The surface covered by the binder is built mostly from loops, with aromatic and other nonpolar side chains lying among several lysines. It belongs to a Tudor domain-containing protein from Strongyloidea, and the sequence shown may be just one domain. The binder is a 78-residue miniprotein with three helices. All structures and binding effects here are computed predictions, not experimental measurements.

Target: MGKVLFEDDWCKITPDHLSIKCYYFPIGKRKKIDSTMIRGVYYVVQDLSDQWYKVKGWGMAITPCWWACDTLRCCHGSSNTYYNVVIDCGEATYKGFTVMNIGEFLRQLKLVAPHALYLNELPF

Starting design: NPGLPSPEVRALNAYVEFLQKKMLEYLEIAAASPKKKAEKKDEYMEYFELYYDIVKASGDKEAAKYSKEAIEEAKAAN

The predicted pose of the binder on its target:
Amino acid sequence: MGKVLFEDDWCKITPDHLSIKCYYFPIGKRKKIDSTMIRGVYYVVQDLSDQWYKVKGWGMAITPCWWACDTLRCCHGSSNTYYNVVIDCGEATYKGFTVMNIGEFLRQLKLVAPHALYLNELPF
Amino acid sequence: NPGLPSPEVRALNAYVEFLQKKMLEYLEIAAASPKKKAEKKDEYMEYFELYYDIVKASGDKEAAKYSKEAIEEAKAAN
């Protein structure tokens, strides 16, 4: 049974997997990504003015990225900071989701996927 | 504008969003009332089928699987 290294409302990290919650529309099943298959991790603060045509609240965006559910993406308000995280794991589409505590998320993900590229930008 | 989607891509995206909205409307109705689920089923099922066709055409097998499961659950009497 894998130890939980990080978990919030949108994702979970174990040594073997990154799990993205509420990923598949409409039933909300999670997507599990083998940590060894992660090639790139891209992260930006959610910003409507810069991202409105690149993201979606849930499902396939017009960029080649499938977004897990966040109905308030880029519109959460100012009391907290929300990130969009995008994973490249070698599949046809990027995998997008929300994270709040980006520092802890990145620290834990780097322990299980140290081989991946980490960039503070979107790949699209 | 470099990087902005064509009118055709934007129209497809809007159509997909419309289908998703209709599917969520039904799922909310169905969760609240088995009676209303039965009454509304025929009205809403075409949206589920159209969405499934789009996801299947995208080549994402897992997304298609779960979209199909949603159709079967939406049709279920109980």

Each mutant is made from, and compared with, the best design so far, initially the starting design.

Problem: What does Ser67Glu do in the binder's third helix?

Solution: Predicted binding is stronger, and the swap is kept. Serine makes no lasting contact, while glutamate grazes the target's Phe25, Pro26 and Trp66. Elsewhere, binder Asn13 trades a hydrogen bond to target Lys56 for one to the backbone of target Ile62, and binder Val16 and Gln20 engage target Met60. The benefit may come from this resettling of the first helix.

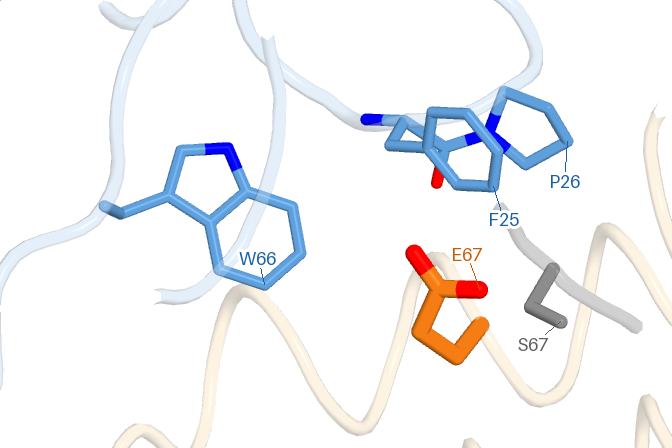
Ser67Glu beside target Phe25, Pro26 and Trp66, with the old side chain gray, the new one orange and target residues blue. Throughout, dashed lines are the polar contacts of just the one model drawn; the description keeps to bonds found in a majority of the models.

Problem: How does Ser58Gln, in the second helix, fare?

Solution: It is expected to reduce affinity sharply. Serine lightly touches the target's Met60, Ala92 and Thr93, whereas glutamine presses against Met60 alone. The first helix loses its newly gained contacts, suggesting that the longer side chain crowds this spot.

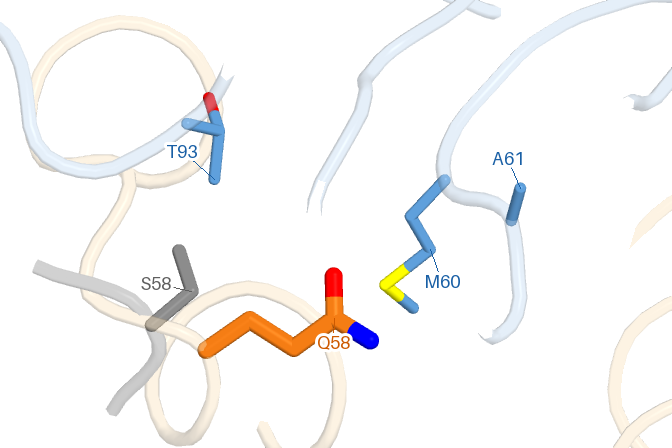
Ser58Gln with target Met60, Ala61 and Thr93.

Problem: What follows from Leu12Ala/Gln20Leu in the first helix?

Solution: Predicted binding is much weaker, and the mutant cannot be placed reliably on the target. Binder Leu12 normally rests on target Ile62, while binder Gln20 lies against target Phe25 and hydrogen-bonds to Lys56 and the backbone of Trp58 and Met60. Alanine offers less nonpolar surface and leucine's side chain cannot hydrogen-bond, so either swap could be responsible.

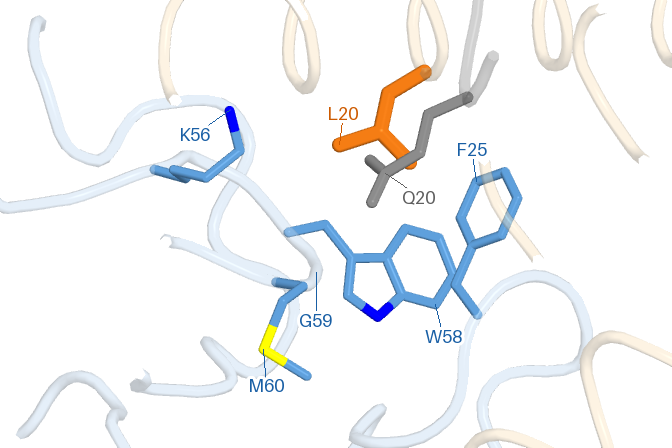
Gln20Leu with target Phe25, Lys56, Trp58 and Met60.

Problem: What is the effect of Tyr66Gln in the third helix?

Solution: This swap is expected to enhance affinity, and it joins Ser67Glu in the best design so far. Tyrosine leans on the target's Tyr24 and Lys29, while glutamine keeps only Tyr24. Two binder contacts with target Met60 also disappear. The contacts do not explain the gain, though the large ring is evidently dispensable.

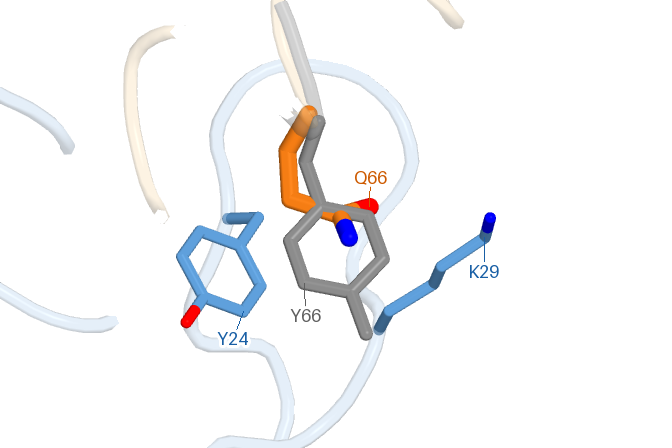
Tyr66Gln with target Tyr24 and Lys29.

Problem: What happens with Asp60Lys, in the loop between the second and third helices?

Solution: Predicted binding becomes far weaker, with no trustworthy model of the complex. Although near the target's acidic Glu91, the aspartate forms a salt bridge with target Lys95 and nestles against Thr93, hydrogen-bonding to it. Lysine probably forfeits these interactions and repels Lys95.

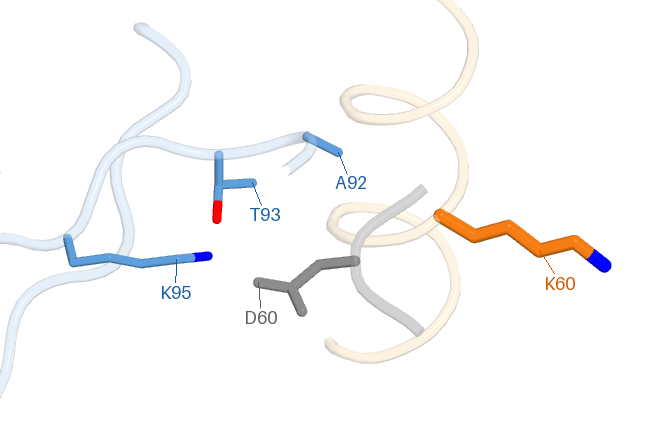
Asp60Lys laid onto the earlier design's pose, with target Ala92, Thr93 and Lys95.

Problem: How does Gln20Leu/Tyr51Phe, spanning the first two helices, compare?

Solution: A large reduction in affinity is expected, and the binder's position becomes uncertain. Leucine again removes the hydrogen bonding of binder Gln20. Phenylalanine keeps the ring that binder Tyr51 sets against target Phe25 and Trp66, but lacks its hydroxyl. Having appeared in two much weaker predictions, Gln20Leu is the likelier cause, though it is not tested alone.

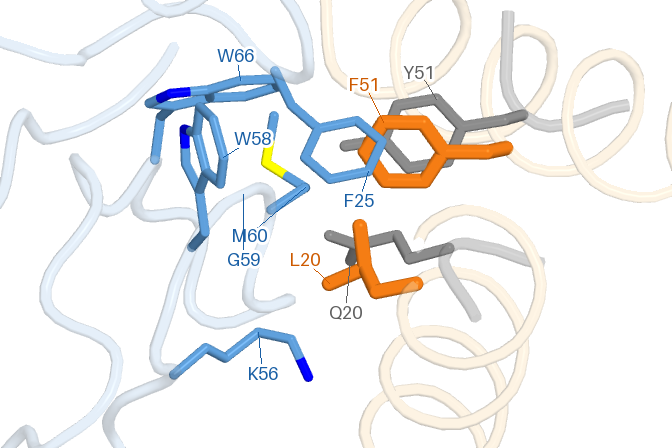
Gln20Leu/Tyr51Phe with target Phe25, Lys56, Trp58 and Trp66.

Problem: What does Glu62Leu do near the start of the third helix?

Solution: Predicted binding is much weaker, and no dependable pose emerges. The glutamate only brushes target Tyr24 in this design, so its contacts hardly account for the loss. The site may need a polar side chain.

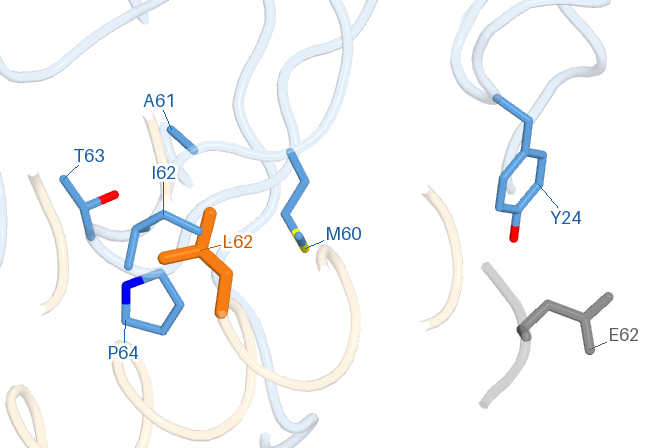
Glu62Leu laid onto the earlier design's pose, with target residues including Tyr24, Met60 and Ile62.

Problem: How does the third helix respond to Glu67Pro?

Solution: The swap is expected to reduce affinity greatly. Proline loses glutamate's light contacts with the target's Phe25, Pro26 and Trp66, and binder Val55 leaves target Met60. Lacking a backbone amide hydrogen, proline may distort the helix and shift the wider interface.

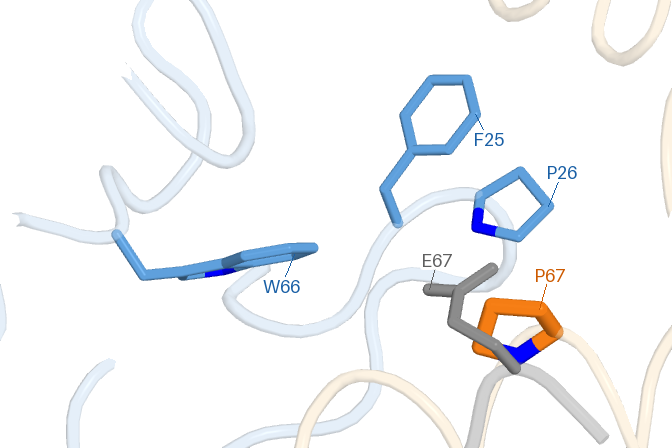
Glu67Pro with target Phe25, Pro26 and Trp66.

Problem: What comes of Glu17Arg/Glu73Asn, in the first and third helices?

Solution: Predicted binding is weaker. Binder Glu17 skims target Lys56, and arginine skims both Lys56 and Val55. Asparagine loses the faint contact of binder Glu73 with target Ile27. A positive charge beside Lys56 is plausibly unfavorable, but the two swaps cannot be separated.

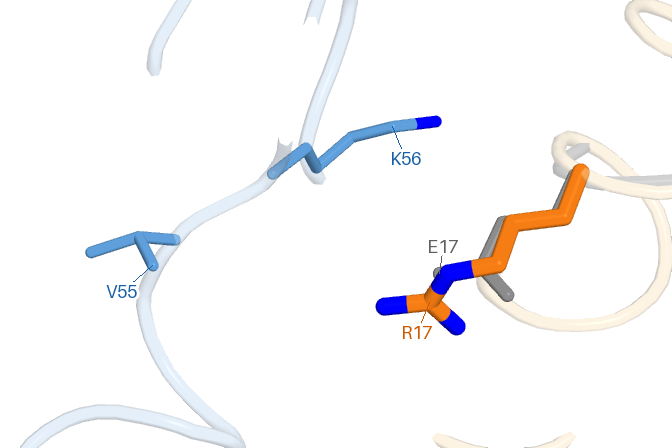
Glu17Arg with target Val55 and Lys56.

Problem: What does Glu17Ile do in the first helix?

Solution: Affinity is expected to fall steeply. Isoleucine, like glutamate, just reaches target Lys56, but has no charge to attract it. Binder Asn13 also loses its hydrogen bond to the backbone of target Ile62, and binder Val55 parts from target Met60. This position seems to prefer an acid.

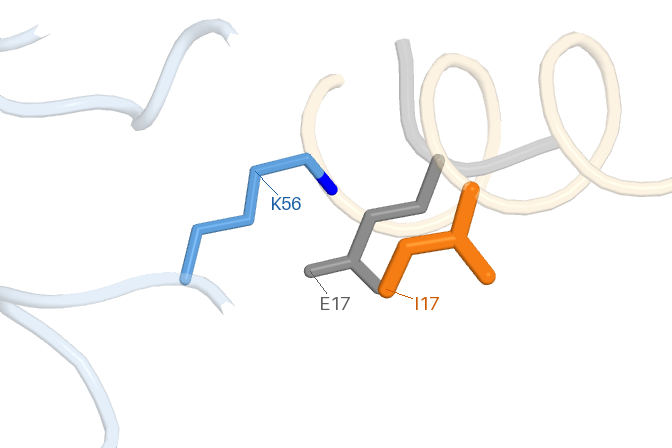
Glu17Ile with target Lys56.

Problem: How does Val9Ile/Glu17Asp, in the same helix, fare?

Solution: Predicted binding is stronger, and both swaps are carried forward. Isoleucine sits against target Ile62 as valine does, with slightly more nonpolar surface. Aspartate turns a glancing contact with target Lys56 into a salt bridge. Binder Gln20 shifts a hydrogen bond from Lys56 to the backbone of target Met60, and binder Val16 reaches Ile62. The salt bridge fits the earlier hints about charge, but either swap may supply the gain.

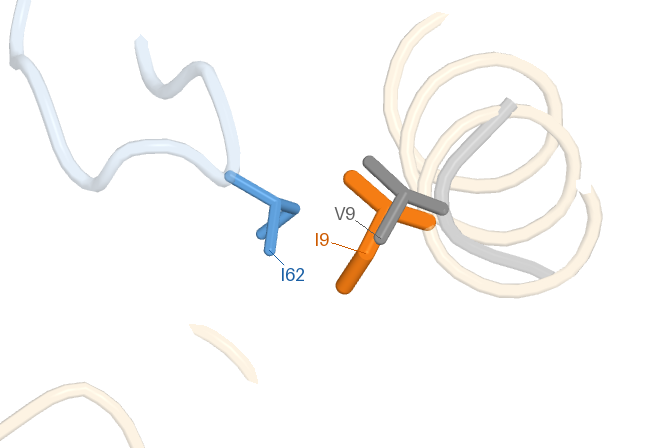
Val9Ile with target Ile62.

Problem: What results from Tyr51Phe/Asp60Trp, in the second helix and the following loop?

Solution: The pair is expected to reduce affinity severely, and leaves the binding pose unresolved. Bulky, neutral tryptophan cannot reproduce the salt bridge from binder Asp60 to target Lys95. That could be enough, though the hydroxyl lost from binder Tyr51, beside target Phe25 and Trp66, may also matter.

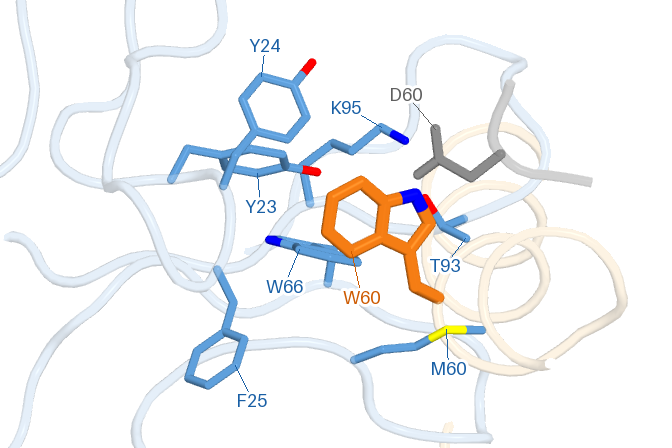
Asp60Trp laid onto the earlier design's pose, with target residues including Trp66, Thr93 and Lys95.

Problem: What is the effect of Glu62Gln in the third helix?

Solution: Predicted binding is essentially unchanged, so glutamate stays. In the best design so far, it hydrogen-bonds to target Tyr24 and forms a salt bridge with Lys31, while lying near the like-charged Glu91. Glutamine hydrogen-bonds to both Tyr24 and Lys31 and avoids that repulsion. Set beside the leucine mutant, this suggests that polarity matters more than charge here.

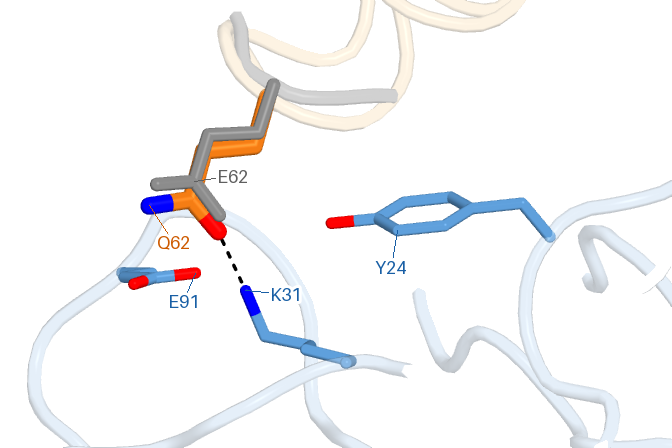
Glu62Gln with target Tyr24, Lys31 and Glu91.

Problem: What happens with Ala63Lys, one residue further along?

Solution: Much weaker binding is predicted, with no convincing placement of the binder. Alanine's methyl group tucks against the target's Tyr24 and Trp66. A long, charged side chain probably cannot fit between the helix and these rings.

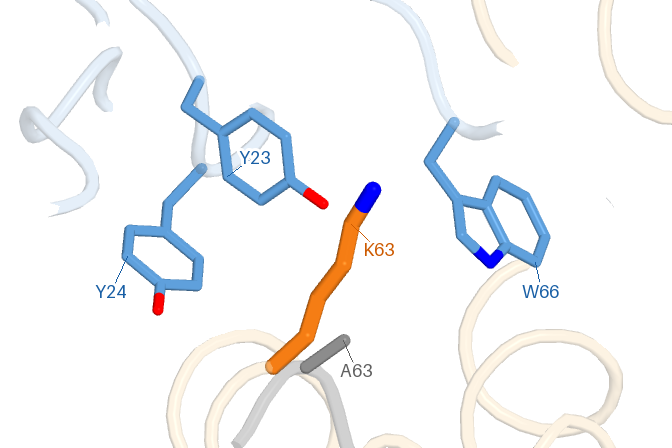
Ala63Lys with target Tyr23, Tyr24 and Trp66.

Problem: How does Glu67Arg compare in the third helix?

Solution: It is expected to reduce affinity. Arginine does not maintain glutamate's slight contacts with the target's Phe25, Pro26 and Trp66. Far away, binder Leu4 and Pro5 leave target Tyr53, and binder Leu12 moves from target Ile62 to Met60. Position 67 may influence how the whole binder sits, although the contacts do not reveal how.

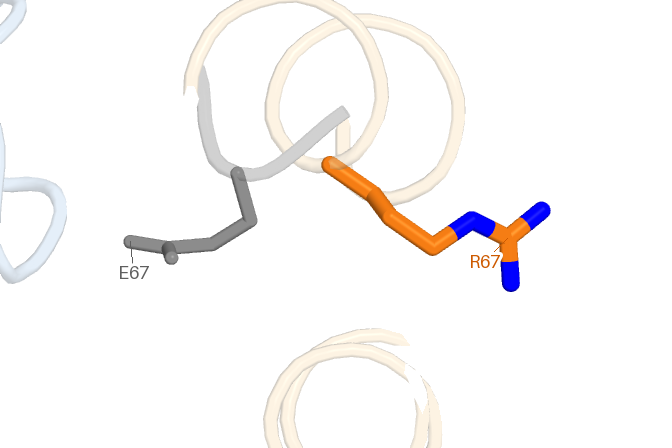
Glu67Arg with the old binder laid onto the new pose and no target residue near enough to draw.

Problem: What follows from Tyr15Ile/Ala63Val, in the first and third helices?

Solution: Predicted binding is far weaker. Binder position 15 has no persistent target contact with either residue. Valine at 63 keeps target Trp66 but loses Tyr24. New hydrogen bonds form elsewhere, while binder contacts with target Ile62, Met60 and Pro26 are lost. The branched valine may be too large, though Tyr15Ile could also disturb the binder's own fold.

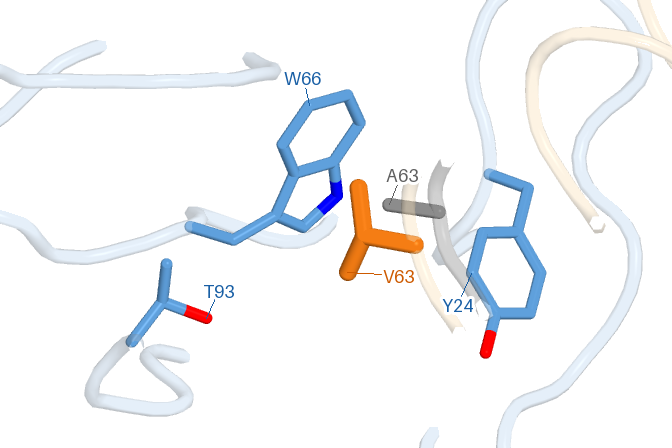
Ala63Val with target Tyr24, Trp66 and Thr93.

Problem: What does Gln66His do in the third helix?

Solution: Little change in affinity is expected, and glutamine is retained. Histidine keeps the contact with target Tyr24 and adds Lys29, while binder Leu12 slips off target Ile62. Both medium-sized polar residues appear to suit this position.

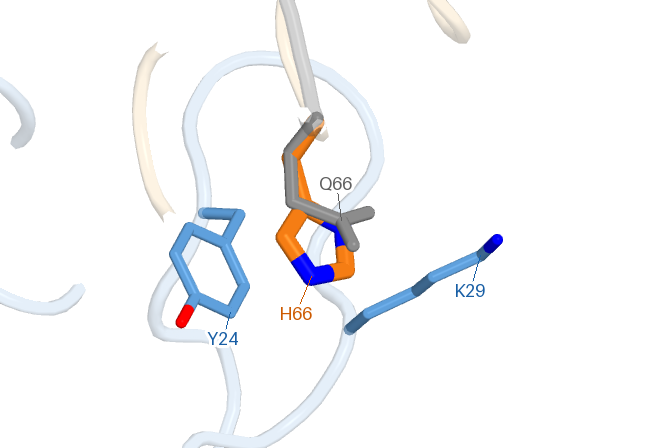
Gln66His with target Tyr24 and Lys29.

Problem: How does Leu27Met, in the first helix, fare?

Solution: Predicted binding stays about the same, so leucine remains. Both side chains rest against target Pro26, which seems content with either nonpolar partner of similar size.

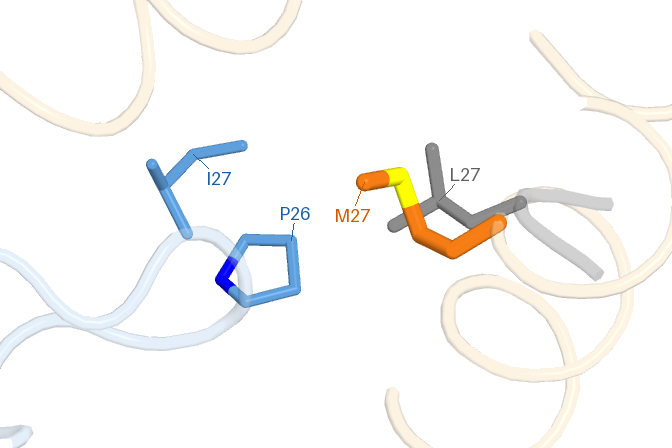
Leu27Met with target Pro26 and Ile27.

Problem: What is the effect of Asp60Thr in the loop before the third helix?

Solution: This mutant is expected to reduce affinity drastically, and its pose cannot be established. Threonine is small and can hydrogen-bond, but cannot form aspartate's salt bridge with target Lys95. Together with the lysine and tryptophan mutants, this points to a need for the carboxylate.

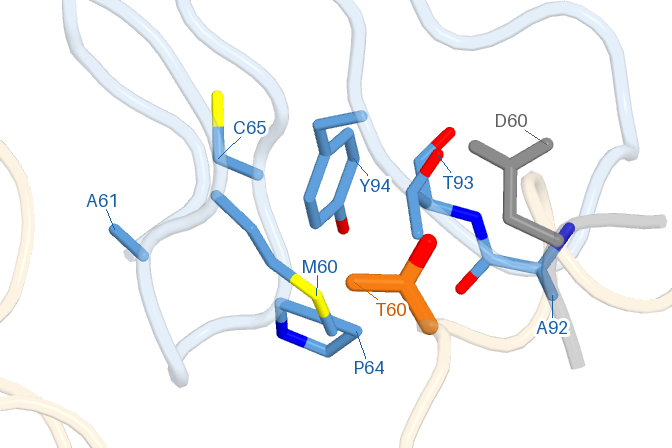
Asp60Thr laid onto the earlier design's pose, with target residues including Ala92, Thr93 and Tyr94.

The best design overall carries Val9Ile/Glu17Asp/Tyr66Gln/Ser67Glu. Its predicted binding is much stronger than that of the starting design, and its interface is modelled with confidence.

Final design: NPGLPSPEIRALNAYVDFLQKKMLEYLEIAAASPKKKAEKKDEYMEYFELYYDIVKASGDKEAAKQEKEAIEEAKAAN

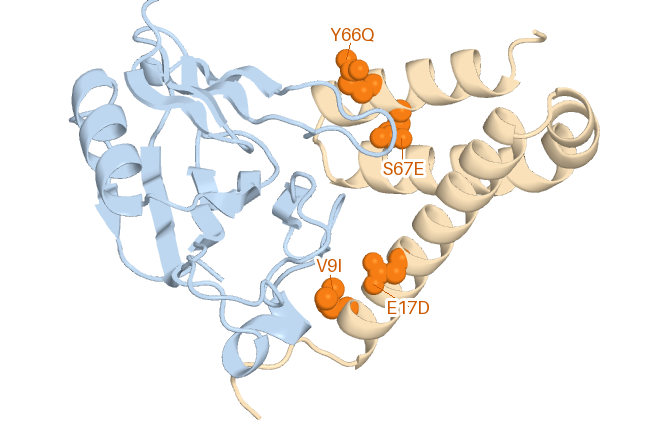
The whole final complex, with the target pale blue, the binder pale orange and side chains that differ from the start as orange spheres.

On this target, the predictions favor nonpolar contacts framed by well-placed polar groups. Binder Ile9, Leu12 and Val16 cover target Ile62, while binder Met23, Leu24 and Leu27 cover target Phe25 and Pro26, with methionine serving equally well at 27. Binder Tyr51, Ile54 and Val55 meet target Phe25, Met60 and Trp66. Binder Asn13 and Gln20 add hydrogen bonds to the target's backbone.

The predictions also favor acids facing the target's lysines, most clearly binder Asp60 at Lys95 and probably binder Asp17 at Lys56. Binder position 62 suits glutamate or glutamine, 66 suits glutamine or histidine, and 67 does best with glutamate. Small residues are preferred at 58 and 63.

In the binder, the predictions argue against replacing Asp60, enlarging Ser58 or Ala63, putting nonpolar side chains at 17, 62 or probably 20, and placing proline or arginine at 67.